A site made largely of β-strands poses a mixed chemical problem: any backbone groups that a binder buries need hydrogen-bond partners, while the side chains between them need a close fit. On the head-tail adaptor protein from Alphaproteobacteria, the strands of the site carried methionine, proline and aliphatic residues, with more polar loops alongside.

The target sequence: MTPPVLKHRLVLETPMSMPDGAGGQTASWAVLGILWGELMPRTGRETTGETGPLSTASYRIMVRAAPPGQSNRPAPGQRLLLGLRRFRILVVTEADTQGRYLSCLSEEEVAS

The binder was a nanobody, numbered here sequentially along its chain rather than by an antibody scheme. It started as: EVQLLESGGGEVQPGGSLRLSCAASGFAVSKSTMSWYRQAPGKQREWVSTINSLGWIAYAESVKGRFTISRDNAKNTLYLQMSSLRAEDTAVYYCAKIPDVGGYSYGGAINPYWGQGTLVTVKP

Modelled complex:
């Protein structure tokens, strides 16, 4: 594959519960680290195994693969932040046969 | 058993500096995602900074350029160097360990391990 150009600074976050100060818990996000990535819009929506039109907010986000088992390795359910833009990770796959890169299929959270 | 013990809080004048420490036991700080959070009276606990096992570092926008997260792997201790302190930095500061589940987020939100906190007060 052509090597990606990993120029965007992304913050990796995972869902977490934390105390709300009233004896309960509230949903929040825990920062796991910073990753450098390339954002690739999924135009044309020609994805094998998924049918129908893809959202115009759908992206493939390429990052360098952290070793398996490390908390800074992206996983489904986590999100990537580019400034104020937020991308929920749906699927993570190895992008190359040598395991150097991960492809994160993601949807951008859009204000409605 | 995971234990986190914060220290180094206190009262400072505006513009002052403090260094917070978080002594850890039961796990290796060097192999973990570690964070600082803070909670001002009447507010939700908010994220301040994170350092992960690879040394990647992130800061909340409100503290960038003023706070520095670091660790000493030999002492198994996390630090937060705070400078140019402002009244809005007054809070209880918490050390947090993010569970090492290998990217595990399946089945719901994680629950961090929290320390007891250390109070930082920036005088008016």
């Amino acid at each position: 594959m052509t090597p990606p150009v990993l120029k965007h600074r992304l913050v990796l976050e995972t869902p977490m519960s934390m105390p709300d100060g009233a004896g309960g818990q509230t949903a929040s996000w825990a920062v796991l680290g910073i990753l450098w990535g390339e954002l690739m819009p999924r135009t044309g929506r020609e994805t094998t195994g998924e049918t129908g039109p893809l959202s115009t907010a759908s992206y493939r986000i390429m990052v360098r693969a952290a070793p398996p088992g490390q908390s800074n390795r992206p996983a489904p359910g986590q999100r990537l932040l580019l400034g104020l833009r937020r991308f929920r990770i749906l699927v993570v796959t190895e992008a190359d046969t040598q395991g150097r890169y991960l492809s994160c299929l993601s949807e951008e959270e859009v204000a409605s | 058993e995971v234990q986190l013990l914060e220290s180094g809080g206190g009262e400072v004048q505006p513009g002052g500096s403090l260094r917070l420490s978080c002594a850890a036991s039961g796990f290796a700080v060097s192999k973990s995602t570690m964070s600082w959070y803070r909670q001002a009276p009447g507010k939700q606990r908010e994220w301040v900074s994170t350092i992960n096992s690879l040394g990647w570092i992130a800061y909340a926008e409100s503290v960038k350029g003023r706070f520095t997260i670091s660790r000493d792997n030999a002492k198994n201790t996390l630090y937060l160097q705070m400078s140019s302190l402002r009244a809005e930095d007054t809070a209880v500061y918490y050390c947090a360990k993010i569970p090492d589940v290998g990217g595990y987020s399946y089945g719901g939100a994680i629950n961090p391990y929290w320390g007891q906190g250390t109070l930082v007060t920036v005088k008016p």

All structures were predicted, and each effect on binding was a computational judgment of the modelled interface, not a measurement. Each design was built on the running best, initially the starting sequence.

The binder bearing T33F+I57V was predicted to stick to the target far worse than the running best. In CDR1, T33 had rested against target L32 and hydrogen-bonded to target S71, while I57 in CDR2 only grazed target I34. The variant could not be placed reliably. Phenylalanine adds bulk and removes a hydroxyl, a plausible cause, though the two changes were not separated.

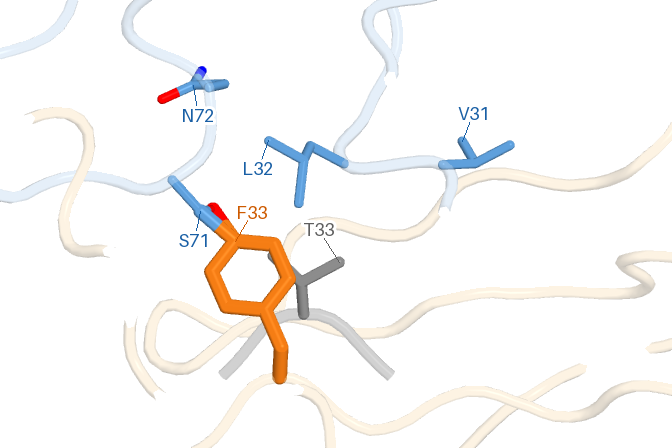
T33F is shown with target V31, L32, S71 and N72, the old side chain in gray, the new in orange and the target residues in blue. Here and below, any dashes link polar atoms that lie close in one sampled model; the description keeps to bonds found in a majority of the models.

G102Y+G103T likely made the modelled binding neither tighter nor looser. These CDR3 glycines had skimmed the target loop between G69 and A75. Afterwards Y102 just reached target G69 and T103 held no consistent contact, so the added atoms found little to do.

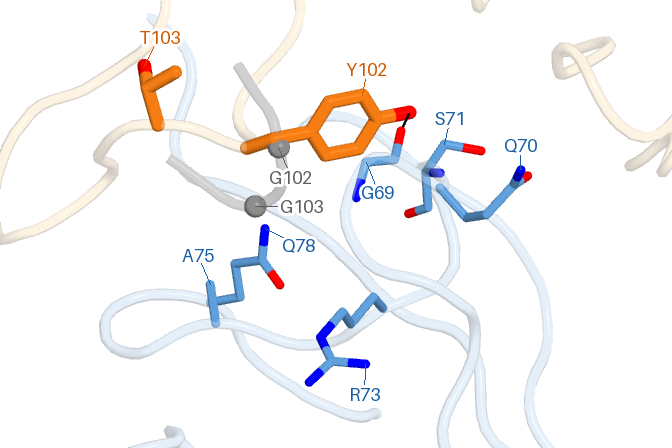
G102Y+G103T is shown beside target G69, Q70, S71, R73 and A75.

The S35R+G103A variant probably bound far worse, by the prediction. S35 in CDR1 had lightly touched target V31, and G103 the target loop. No dependable binding geometry emerged. A long, charged arginine may have been hard to accommodate beside valine, but the alanine could also have contributed.

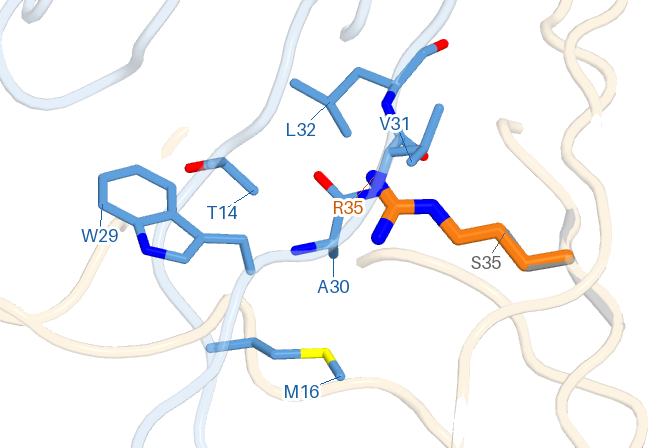
S35R is laid onto the earlier design's pose, near target M16, A30, V31 and L32.

With I110W, the binder was predicted to hold the target far more weakly. I110 in CDR3 had done two jobs: its side chain lay against target T14 and M16, and its backbone hydrogen-bonded to that of target P15 and S17. The variant had no trustworthy placement, suggesting that an indole suited this strand pairing less well than the smaller, β-branched isoleucine.

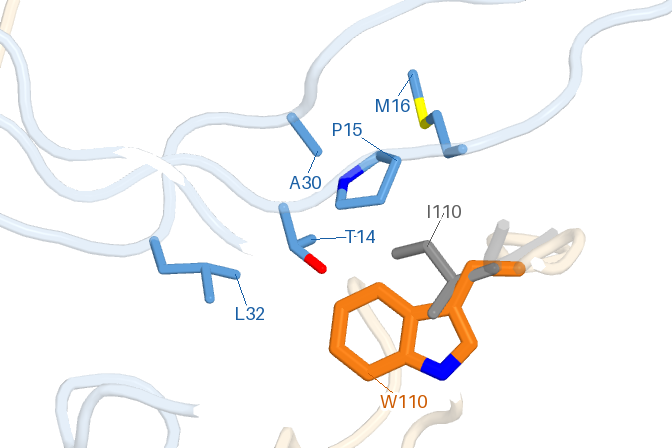
I110W is shown with target T14, P15, M16, A30 and L32.

G102S likely made a tighter binder in the model. Where the CDR3 glycine had only brushed target G69 and Q70, serine settled against G69, although binder W56 lost its packing with target L35 and N72. A small side chain may have filled a gap or steadied the loop. This design became the running best.

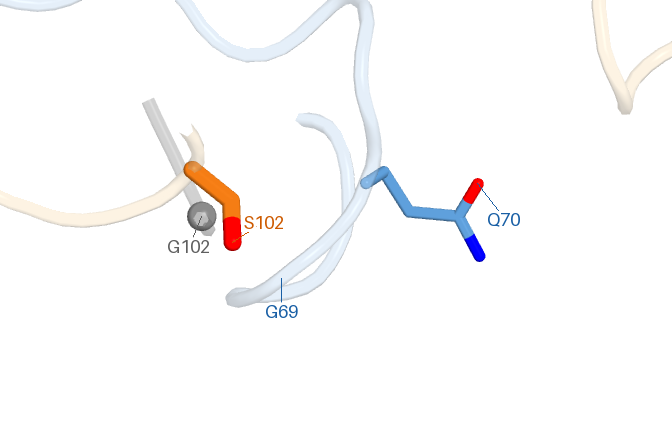
G102S is shown next to target G69 and Q70.

The L54D+A58M variant was computed to bind about equally. In CDR2, L54 had made glancing contact with target Q70 and N72, and aspartate kept only the touch on Q70. M58 reached target V11 and I34, where alanine had made no lasting contact. The extra packing brought no net gain, and the pair was not kept.

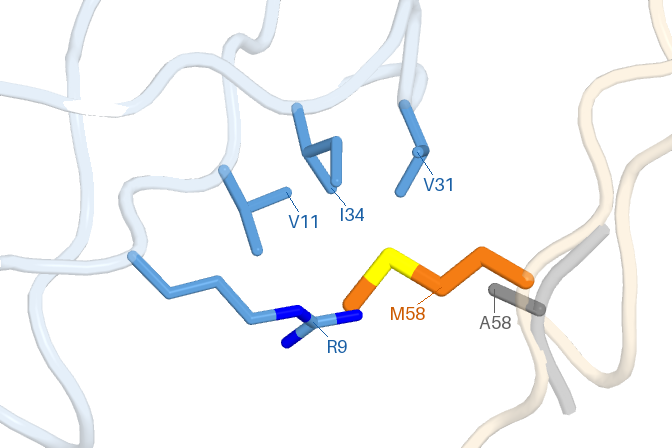
A58M is shown with target R9, V11, V31 and I34.

The binder bearing S53D+G108P was expected to stick about as well as the running best. D53 in CDR2 turned a faint contact with target S71 into a hydrogen bond, and binder L54 settled against target N72. In CDR3, proline lost the glycine's slight contact with target P15. A surface hydrogen bond competes with water, which may explain why nothing was gained.

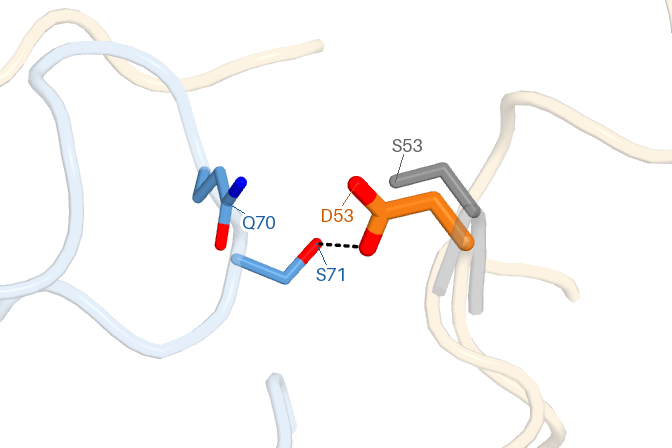
S53D is shown beside target Q70 and S71.

S102G+A109G likely loosened the predicted binding. Both changes removed CDR3 side chains. Position 102 gave up its packing with target G69, position 109 now only grazed target P15 and M16, and binder W56 lost contact with target G33. Less packing and a more flexible loop were both reasonable explanations.

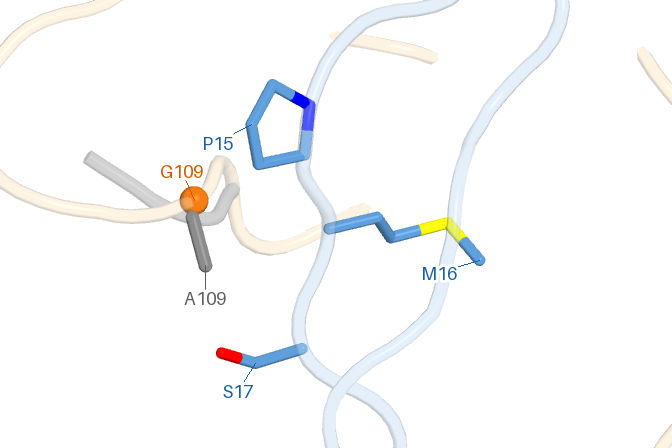
A109G is shown with target P15, M16 and S17.

The T50D+G108S variant probably bound far worse, as modelled. T50 in CDR2 had lightly contacted target V31, and G108 in CDR3 target P15. The variant's position on the target was uncertain. Burying a carboxylate near valine would be costly, but such faint contacts could not identify the cause.

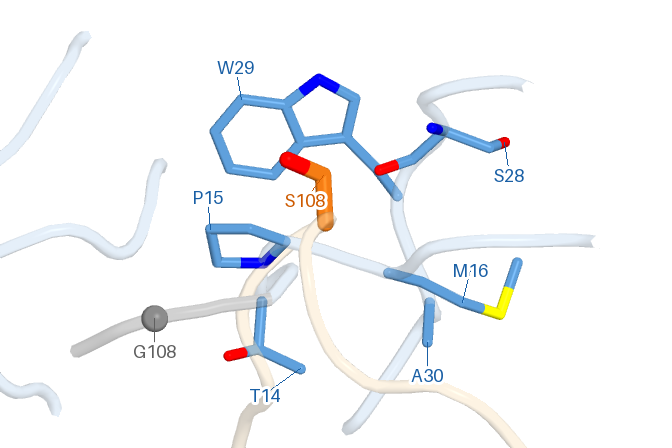
G108S is overlaid on the earlier design's pose, near target T14, P15, M16 and W29.

Carrying S102Y+I110Q, the binder was predicted to stick worse than the running best. The changes replaced the serine lying against target G69 and the isoleucine lying against target T14 and M16, and no reliable complex resulted. Tyrosine may not have reproduced the serine's fit, and polar glutamine may have matched methionine poorly.

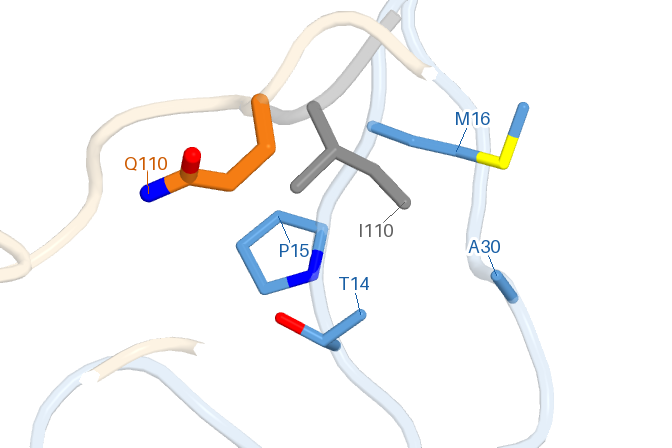
I110Q is shown with target T14, P15, M16 and A30.

T33I likely left the computed binding neither tighter nor looser. In the running best, this CDR1 threonine only skirted target V31, L32 and S71, whereas isoleucine packed against L32 and S71. The hydroxyl therefore seemed dispensable, at least when another β-branched residue took its place. T33 was retained.

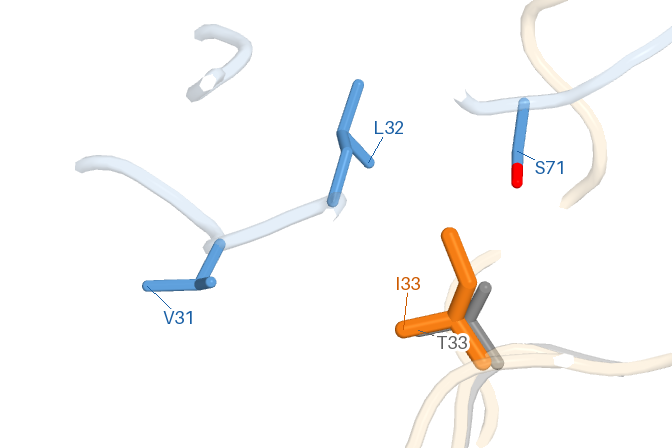
T33I is shown beside target V31, L32 and S71.

The L54N+P112W variant was predicted to bind far worse. L54 had been at the fringe of target Q70 and N72, while P112 in CDR3 sat against target M16. The variant found no convincing placement. Trading a compact, backbone-restraining proline for tryptophan seemed the likelier cause, though it was not tested alone.

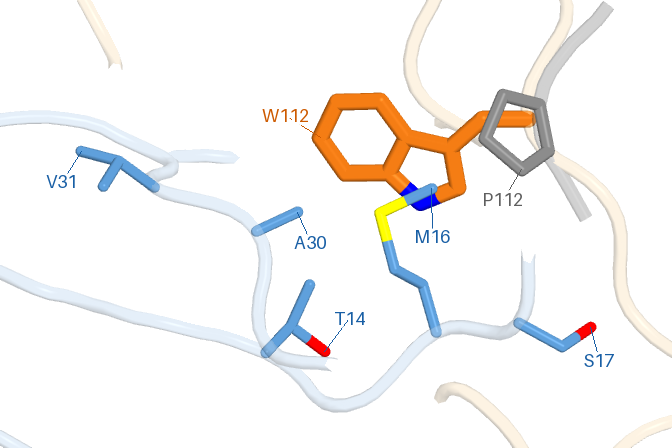
P112W is shown with target T14, M16, S17, A30 and V31.

The binder bearing Y104W+A109L was predicted to stick better than the running best. In CDR3, Y104 had lacked a steady partner, but tryptophan lay against target P76. Leucine kept the alanine's contacts with target P15 and M16 and extended to S17 and A27. Aromatic rings stack well on proline, and leucine covers more nonpolar surface than alanine, so either could have helped. Both joined G102S in the running best.

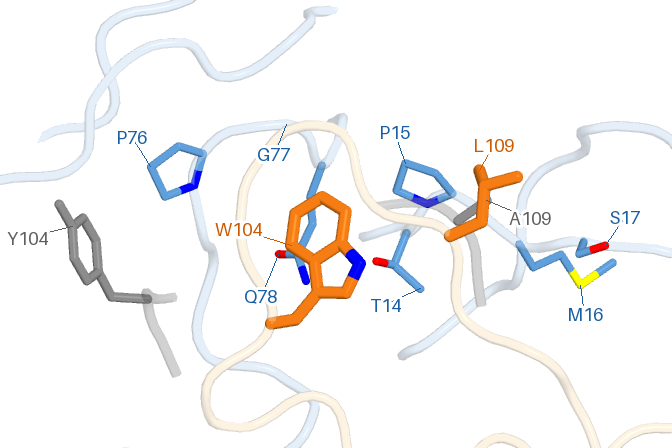
Y104W+A109L is shown with target P15, M16, S17, P76 and G77.

W56D+A58M likely made a far tighter binder in the prediction. In CDR2, W56 had leaned on target I34, and aspartate kept that contact while adding a hydrogen bond to the I34 backbone. M58 spread across target V31, G33 and I34, where alanine had had no stable contact. A carboxylate can accept a bond from a backbone NH, and flexible methionine can follow a nonpolar surface. Since A58M had brought no gain alongside L54D, the benefit may have come from D56 or from the combination. Both changes were carried forward.

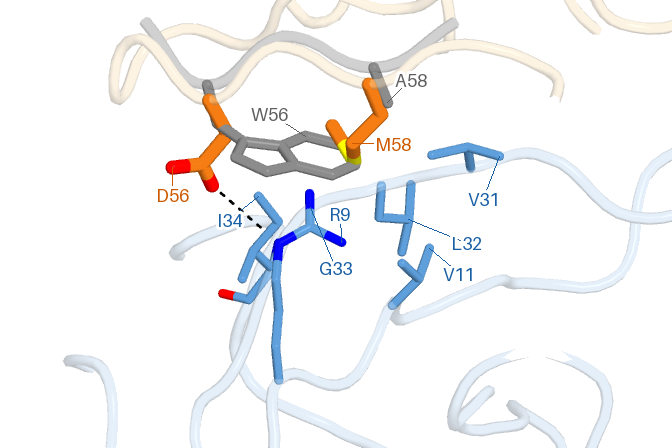
W56D+A58M is shown with target V11, V31, L32, G33 and I34.

The Y106T variant probably bound about equally, by computation. This CDR3 tyrosine had rested on target P76, which threonine scarcely reached. That contact apparently mattered little, perhaps because binder W104 also covered the proline. Y106 stayed.

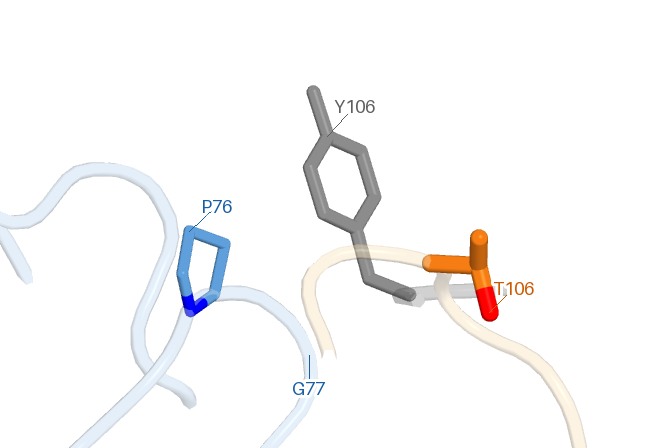
Y106T is shown next to target P76 and G77.

With L54D+Y106T, the binder was expected to stick worse than the running best. L54 now packed against target N72, and aspartate lost most of that contact, while T106 maintained packing with target P76. Because Y106T alone had been neutral, L54D was the likelier culprit. It had been tolerated earlier alongside A58M, possibly because leucine then had less contact to lose.

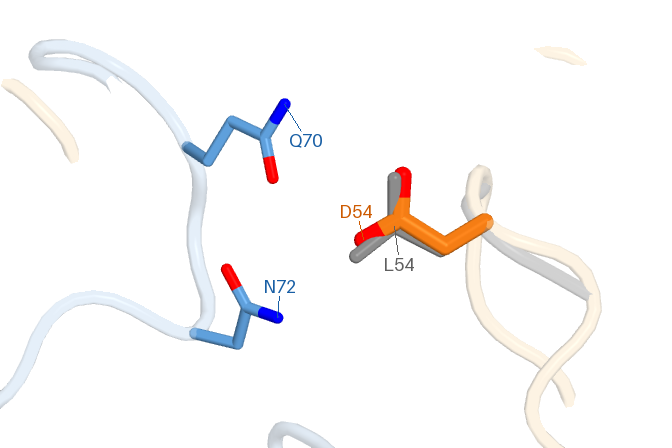
L54D is shown beside target Q70 and N72.

I110W, made on this later running best, likely gave a looser binder in the model. Tryptophan preserved the packing with target T14 and M16 and the backbone bonds to P15 and S17. It also reached target L32, and binder W114 gained contact with target M16. These contacts did not explain the loss, but its direction agreed with the earlier test.

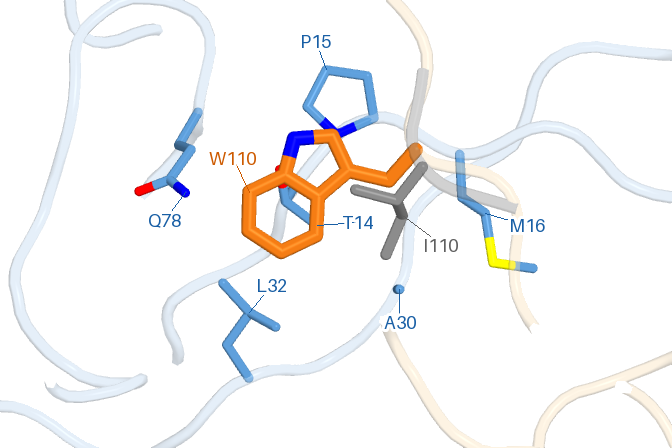
I110W is shown among target T14, P15, M16, L32 and Q78.

The best design overall carried W56D+A58M+G102S+Y104W+A109L. It was predicted to bind far better than the start, with a confidently modelled interface.

Its sequence: EVQLLESGGGEVQPGGSLRLSCAASGFAVSKSTMSWYRQAPGKQREWVSTINSLGDIMYAESVKGRFTISRDNAKNTLYLQMSSLRAEDTAVYYCAKIPDVSGWSYGGLINPYWGQGTLVTVKP

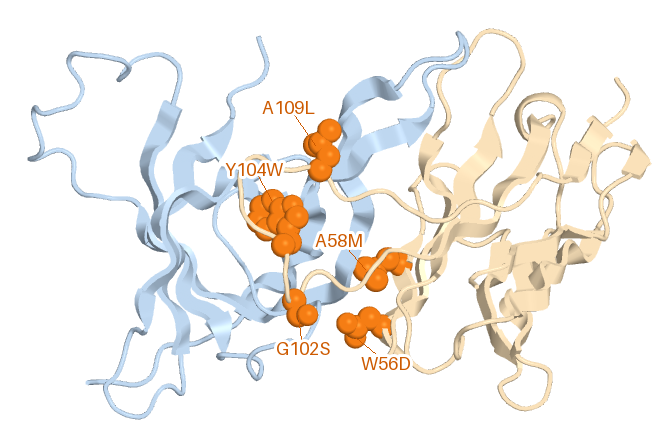
The whole final complex is shown with the target in pale blue, the binder in pale orange and the side chains that differ from the start as orange spheres.

The predictions favored a binder that hydrogen-bonded to the target's backbone and surrounded those bonds with fitted nonpolar side chains. Along target T14 to P19, that meant isoleucine at binder position 110 with its backbone pairing, leucine at 109 and proline at 112, supported by framework Y37, R45 and W114. Along target V31 to I34, it meant short polar N52 and D56 for the backbone, with W47, T50 and M58 providing the packing. At the target loops, the favored binder offered a small serine at 102 to G69, leucine at 54 to N72 and tryptophan at 104 to P76. The choices at 56 and 58, and at 104 and 109, were supported only as pairs.

The predictions argued against tryptophan at 110 and against aspartate at 54 once the leucine there was engaged. Less certainly, because the changes came in pairs, they disfavored large aromatics at 33 or 112, charges at 35 or 50 near target V31, glutamine at 110, and glycine at 102 and 109. Added contacts alone did not ensure better predicted binding.